User: The target is a zinc-ribbon domain-containing protein from Sphingomonadales: MSRYVDGIPVPTCVFEAAAWHQTVRIRCACGHTAFHDPHGLWWLCRCRHWDDGFRALVPRFYCTRCLASLRRKVRPASIDVAKASATIYLPMPPDRVWKSEIRRFRG

The starting nanobody, numbered sequentially, is: QLQLVESGGGLVQAGGSMRLSCAASGSISGYLMGWHRQAPGKQRELVAAILDGATNYDDSVKGRFTISRDNTKNTVYLQMNSLKVEDTAVYYCARAVGFAVDFDYWGQGTQVTVSS

Predicted complex (target, then binder):
């Protein structure tokens, strides 16, 4: 279920981020931050049969900077949305699949 | 999509040296690049990783192996010195981005065999 800040809905899952055209921001306590296009990230979740809620996704990921510098798989500190442009694009869903899903959501 | 092609493997005597190369079909700048190895009957293990200026090594290879990268050639290297029979394995180059579930692209591997 979406939450609201100042009456504006805020995405709480990757699908909502994609539907509302918001970049997904993943942050590590070490300061490393990644800006994901939500559509590819959603498709990853769909293919893996994962709950795409931001809280449910945290344990699925680890920081590549911490792996490189510390040789440790450190989980993200947070996953949320940002207005920043995405710089990471994972493989996209087939166009027909995405259009079918967004139609159900909106209609 | 991105392809990673390893080269430079082969047969070498213990105490010898070998340099592996991993040529990427696209940019590696800003990505975590790693060398993994898998010996027969063992799980694949991360040997060395590089992201920007940060590197790390498995304890079994520290001081003997050096990972490096040339972003203009989209190539990652693994210099292996003082090789031991225990280093015998298939070596794989791999890439991960941002925050990873796993390394998302893998090469086909190159065999390194160290004879006593």
């Amino acid at each position: 279920m979406s939450r609201y800040v100042d009456g504006i809905p805020v995405p709480t899952c990757v699908f909502e981020a994609a539907a509302w055209h918001q970049t997904v921001r993943i942050r590590c306590a070490c300061g490393h931050t990644a800006f994901h296009d939500p559509h590819g990230l959603w498709w990853l979740c769909r293919c893996r049969h994962w709950d795409d809620g931001f809280r449910a996704l945290v344990p699925r990921f680890y920081c590549t900077r911490c792996l490189a510098s510390l040789r440790r798989k450190v989980r993200p500190a947070s996953i949320d949305v940002a207005k920043a442009s995405a710089t990471i694009y994972l493989p996209m869903p087939p166009d027909r699949v995405w259009k079918s899903e967004i139609r159900r959501f909106r209609g | 999509q991105l392809q990673l092609v390893e080269s430079g493997g082969g047969l070498v005597q213990a105490g010898g040296s070998m340099r592996l190369s991993c040529a990427a079909s696209g940019s590696i700048s800003g990505y975590l690049m790693g060398w993994h190895r898998q010996a027969p009957g063992k799980q694949r293990e991360l040997v060395a990783a590089i992201l920007d200026g940060a590197t790390n090594y498995d304890d079994s290879v520290k001081g003997r192996f050096t990972i490096s990268r040339d972003n203009t050639k989209n190539t990652v290297y693994l210099q292996m010195n003082s090789l031991k029979v225990e280093d015998t394995a298939v070596y794989y180059c791999a890439r991960a981005v941002g925050f990873a579930v796993d390394f998302d692209y893998w090469g086909q591997g190159t065999q390194v065999t160290v004879s006593s």

Model: Every structure and change in binding described here is a prediction, not a measurement.

User: What does Asp58Glu + Phe99Ile do to the binder?

Model: Predicted affinity is lower. In CDR3, Phe99 fills a target pocket that includes Ile26, Cys28, His32, Ala34, Phe61 and Pro76, and the smaller isoleucine reaches only part of it. In CDR2, Glu58 loses Asp58's salt bridge to target Arg71. Either loss could matter.

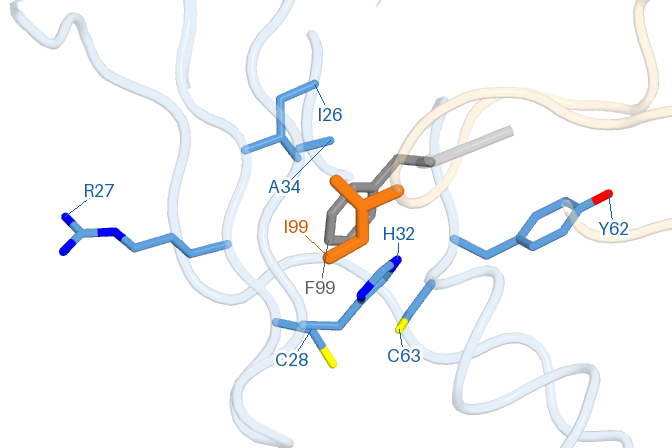
Phe99Ile near target Ile26, His32 and Cys63, with the old side chain gray, the new one orange and target residues blue. Only one of the repeated predictions is pictured each time, with dashes for its possible hydrogen bonds; some don't hold up in repeat predictions, and the text doesn't count them.

User: And Gly53Asp + Gly98Ser?

Model: Predicted affinity is about the same, so neither edit is kept. Asp53 only grazes target Arg65. Ser98 retains glycine's backbone hydrogen bonds to target His32 and Thr64 and adds packing against His32, while binder Phe99 loses contact with target Tyr62.

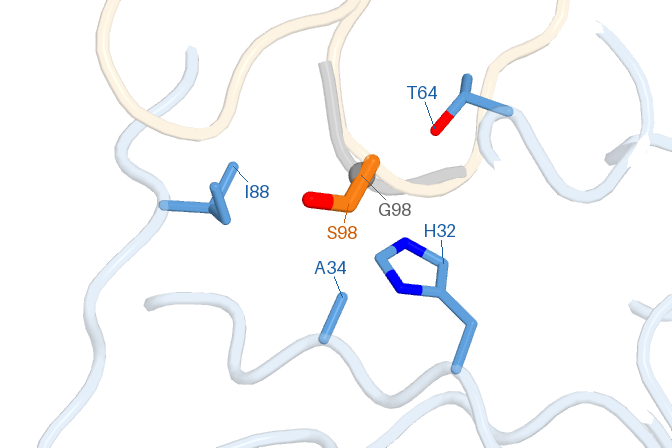
Gly98Ser beside target His32 and Thr64.

User: What about Leu51Val + Phe103Met?

Model: This pair is expected to hurt badly. Leu51 rests against target Thr64, Arg65 and Ala68, whereas Phe103 hardly meets the target. Valine may be too short for that helix, but no reliable bound structure emerges to check this.

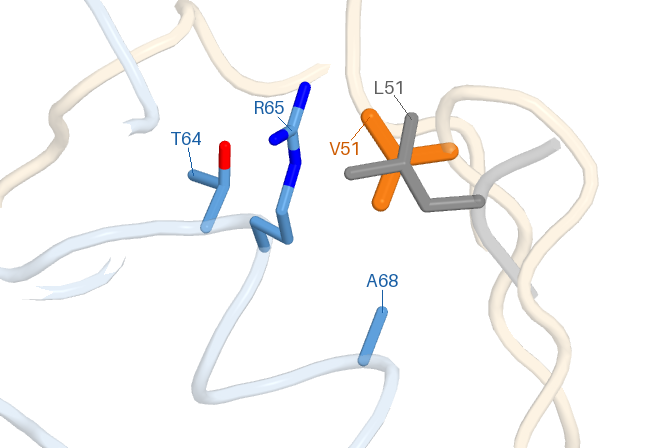
Leu51Val with target Thr64, Arg65 and Ala68.

User: How does Leu51Lys fare?

Model: Predicted affinity is essentially unchanged, and the starting design stays. Lysine still lies against target Thr64 and Arg65, though not Ala68. Its long hydrocarbon stem may stand in for leucine.

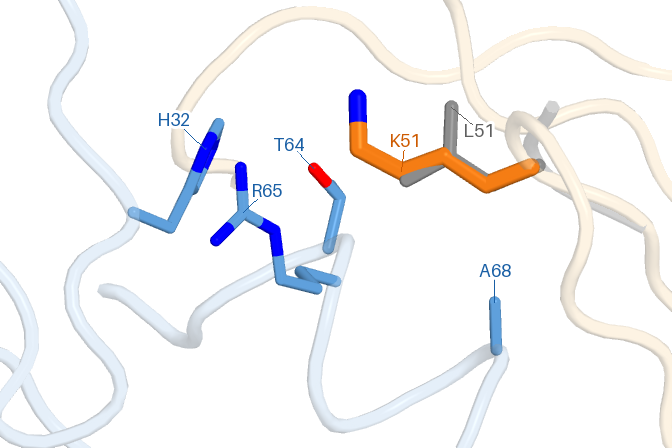
Leu51Lys with target His32, Thr64, Arg65 and Ala68.

User: Ala100Ser?

Model: It is expected to hurt. The backbone hydrogen bond to target Tyr62 survives, but alanine's packing against that residue goes, as does binder Val97's contact with target Ile88. A small nonpolar group seems to suit this spot better than a hydroxyl.

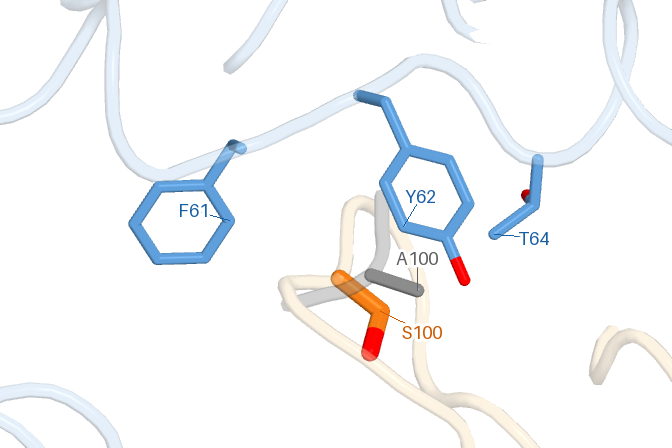
Ala100Ser near target Phe61, Tyr62 and Thr64.

User: What happens with Leu51Glu?

Model: Predicted affinity is lower. Glutamate hydrogen-bonds to target Thr64 and the Arg65 backbone but gives up leucine's packing against Arg65 and Ala68. The new bonds may not repay the cost of stripping water from a carboxylate.

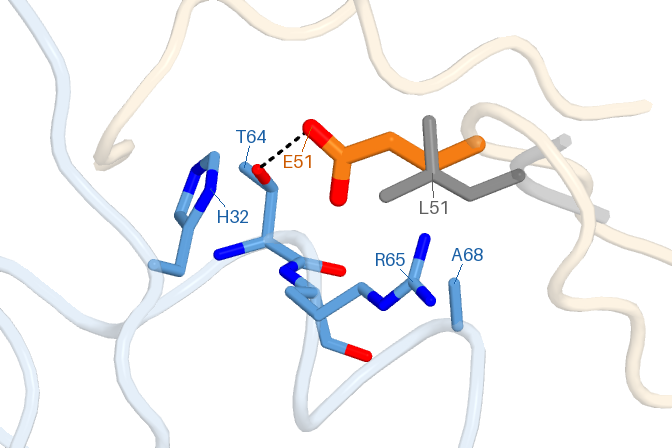
Leu51Glu with target Thr64, Arg65 and Ala68.

User: And Ala54Tyr + Gly98Ser?

Model: Predicted affinity is higher, making this the best design so far. Tyr54 keeps alanine's contacts with target Ala68 and Ser69 and extends to Arg65, while Ser98 again leans on target His32. Covering more of the helix with a ring plausibly contributes, though neither edit is tested alone.

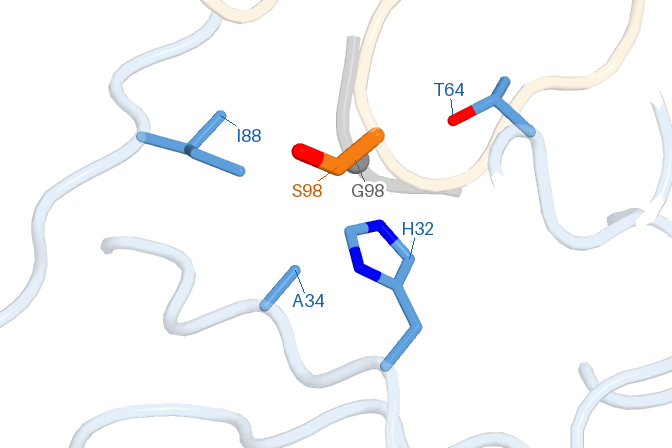
Gly98Ser among target His32, Ala34, Thr64 and Ile88.

User: What does Leu51Lys do on this background?

Model: Here it is expected to help, and it is carried forward. Leucine now touches only target Thr64 and Arg65; lysine keeps both and also reaches His32, although binder Ser98 loses its hydrogen bond there. The same edit was neutral earlier, so its value appears to depend on its neighbours.

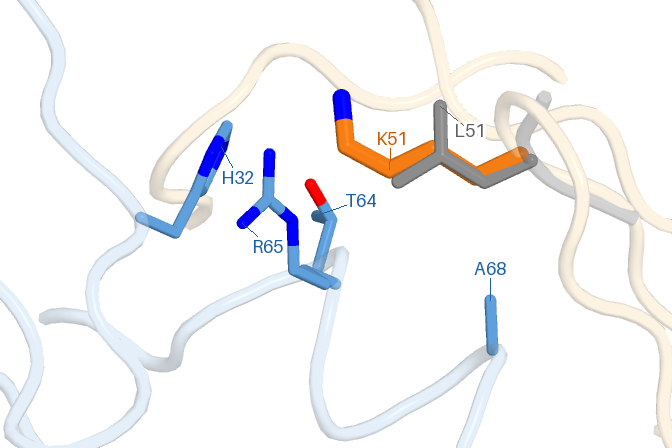
Leu51Lys beside target His32, Thr64 and Arg65.

User: How about Asp58Arg + Ala100Asp?

Model: The variant has lower predicted affinity. Arg58 replaces the salt bridge to target Arg71 with a nearby like charge, and Asp100 loses alanine's packing against target Tyr62. Both repulsion and lost packing could contribute.

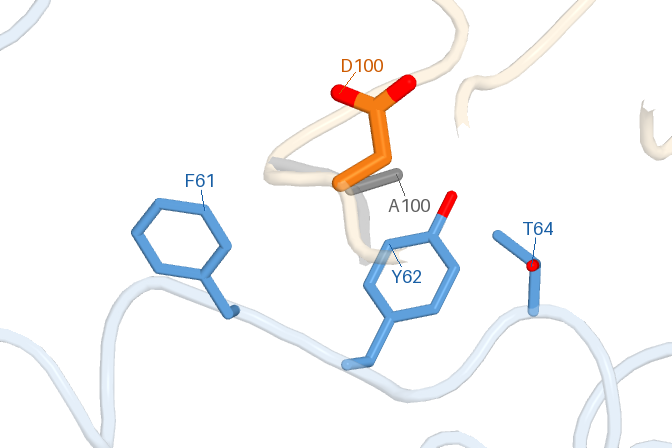
Ala100Asp near target Phe61, Tyr62 and Thr64.

User: Tyr57Gly + Ser98Glu?

Model: Together they are expected to hurt. Glu98 hydrogen-bonds to target His32, His36 and Thr64, but serine's backbone-to-backbone bond with Thr64 disappears, as does binder Val97's bond to it. Position 57 only skims the target either way, though glycine there may loosen the nanobody itself.

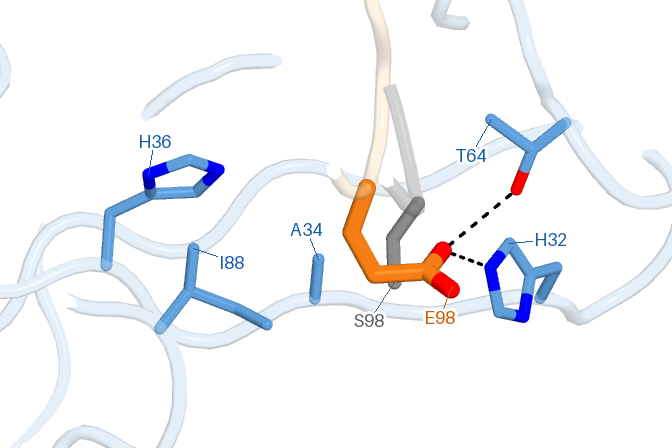
Ser98Glu among target His32, His36, Thr64 and Ile88.

User: What comes of Lys51Leu + Val97Thr?

Model: Predicted affinity is much lower. Restoring leucine undoes the earlier gain and removes lysine's contact with target His32. Thr97 keeps valine's backbone hydrogen bond to target Thr64, so the contacts do not fully explain so large a drop.

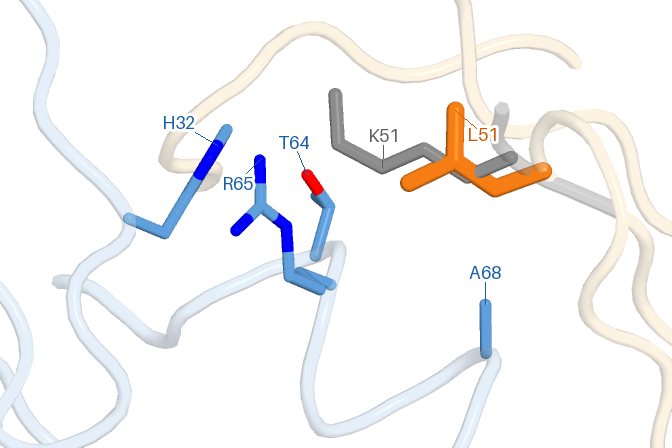
Lys51Leu with target His32, Thr64 and Arg65.

User: And Asn56Tyr + Phe99Ile?

Model: These edits are expected to hurt greatly. Asn56 hydrogen-bonds to target Arg71 and the backbone of Leu67 and Ala68, which bulky tyrosine probably cannot reproduce, and isoleucine removes the ring from the pocket. Without a dependable model of this complex, both explanations are tentative.

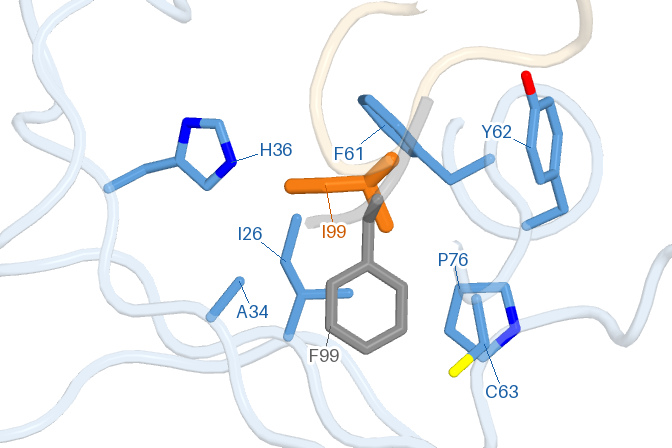
Phe99Ile with target Ile26, Ala34, Phe61 and Pro76.

User: What about Asn56Gln + Ala100Glu?

Model: Predicted affinity is far lower, and the binder's placement is uncertain. Glutamine's extra carbon could push the amide out of position against the target backbone, while glutamate brings bulk and charge where alanine met target Tyr62.

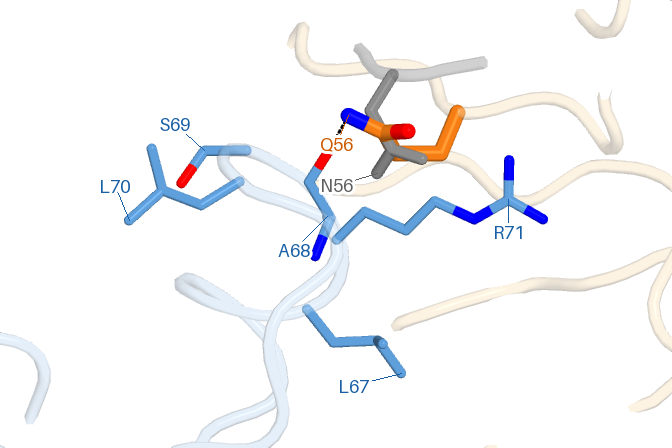
Asn56Gln near target Leu67, Ala68 and Arg71.

User: How does Asn56Glu + Val101Leu do?

Model: It is expected to hurt severely. Glutamate's side chain cannot donate hydrogen bonds as asparagine's does, and leucine may crowd the spot where Val101 meets target Trp50 and Phe61. No trustworthy bound arrangement is available to confirm either idea.

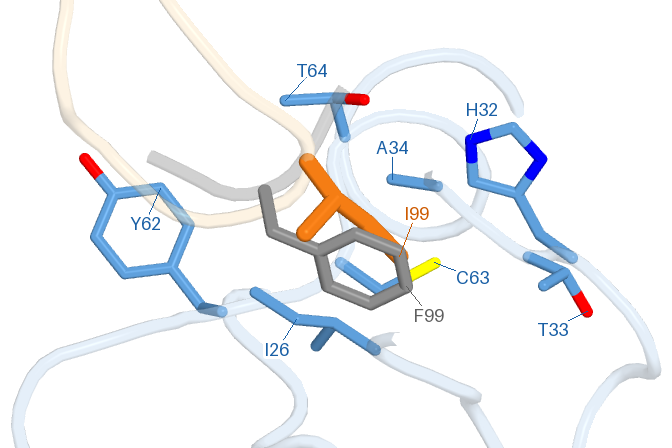
Val101Leu with target Trp50, Arg60 and Phe61.

User: And Tyr54Phe + Phe99Ile?

Model: Predicted affinity is much lower. Phe54 preserves tyrosine's contacts with the target helix. Ile99 gains a backbone hydrogen bond to target Thr64 but loses pocket contacts including Cys28, Phe61 and Pro76. The underfilled pocket is the likelier cause, though it is not isolated.

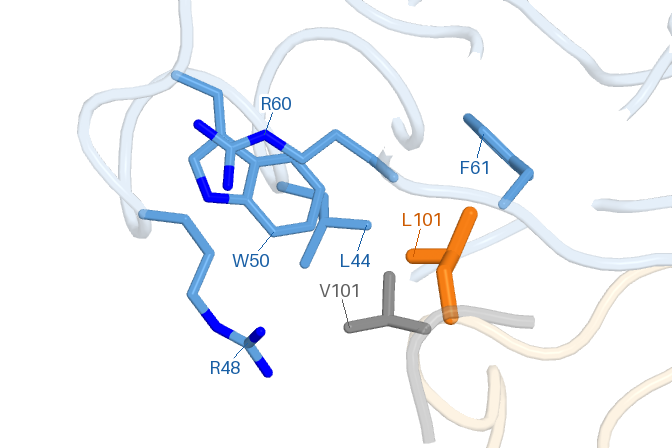
Phe99Ile among target Ile26, His32, Ala34 and Thr64.

User: What does Asp58Gln + Val97Asn do?

Model: Predicted affinity is higher, and this becomes the best design so far. Asn97 keeps the backbone hydrogen bond to target Thr64 and adds contact with Ile88. Gln58 gives up the salt bridge and merely brushes target Arg71, so that bridge appears dispensable here. Which edit supplies the gain is unresolved.

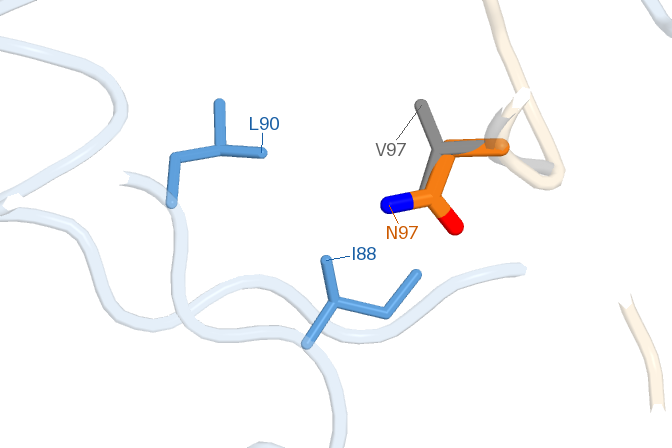
Val97Asn beside target Ile88 and Leu90.

User: Thr55Ala + Ala96Val?

Model: The pair is expected to hurt substantially. Position 55 stays at the fringe of the interface, Val96 gains packing against target Thr64, and binder Asp52 forms a salt bridge with target Arg65. Binder Leu46 loses contact with target Leu67, but the contacts hardly account for the drop.

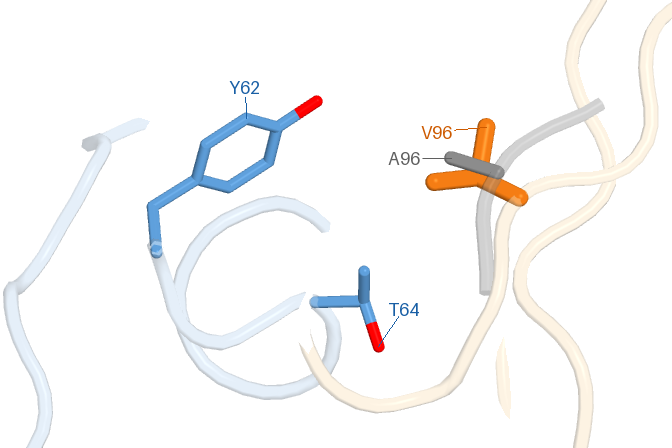
Ala96Val near target Tyr62 and Thr64.

User: Which design is best overall?

Model: The one carrying Leu51Lys + Ala54Tyr + Asp58Gln + Val97Asn + Gly98Ser. Its predicted affinity is much higher than the starting design's, and its interface is modelled with confidence: QLQLVESGGGLVQAGGSMRLSCAASGSISGYLMGWHRQAPGKQRELVAAIKDGYTNYQDSVKGRFTISRDNTKNTVYLQMNSLKVEDTAVYYCARANSFAVDFDYWGQGTQVTVSS

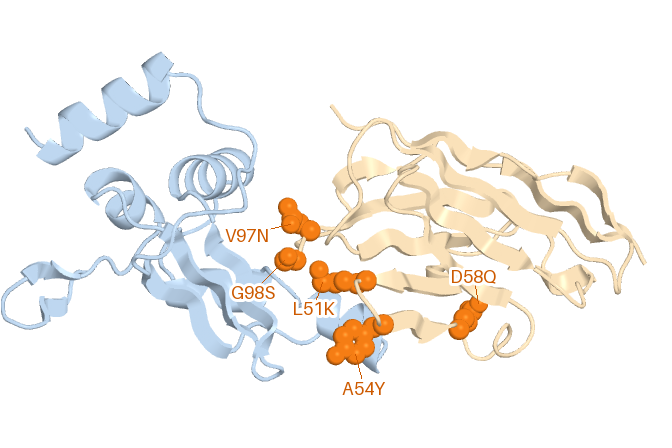
The whole final complex, with the target pale blue, the binder pale orange and side chains that differ from the start as orange spheres.

User: What does this target want from a binder?

Model: In CDR3, the predictions favor an aromatic Phe99 filling the pocket, flanked by small Ser98 and Ala100, whose backbones pair with target Thr64 and Tyr62. Nonpolar Val101 meets target Trp50 and Phe61, and Asn97 reaches target Ile88.

Along the target stretch from Thr64 to Arg71, they favor hydrophobic packing from binder Leu32, Leu46 and Phe103, a long Lys51 together with aromatic Tyr54, and the short amide of Asn56 for hydrogen bonding. Neutral Gln58 is acceptable alongside Asn97.

They argue against glutamate at binder position 51 and serine at 100. On the less certain evidence of paired edits, they also disfavor isoleucine at 99, replacing Asn56, acidic side chains at 98 or 100, and arginine at 58 facing target Arg71.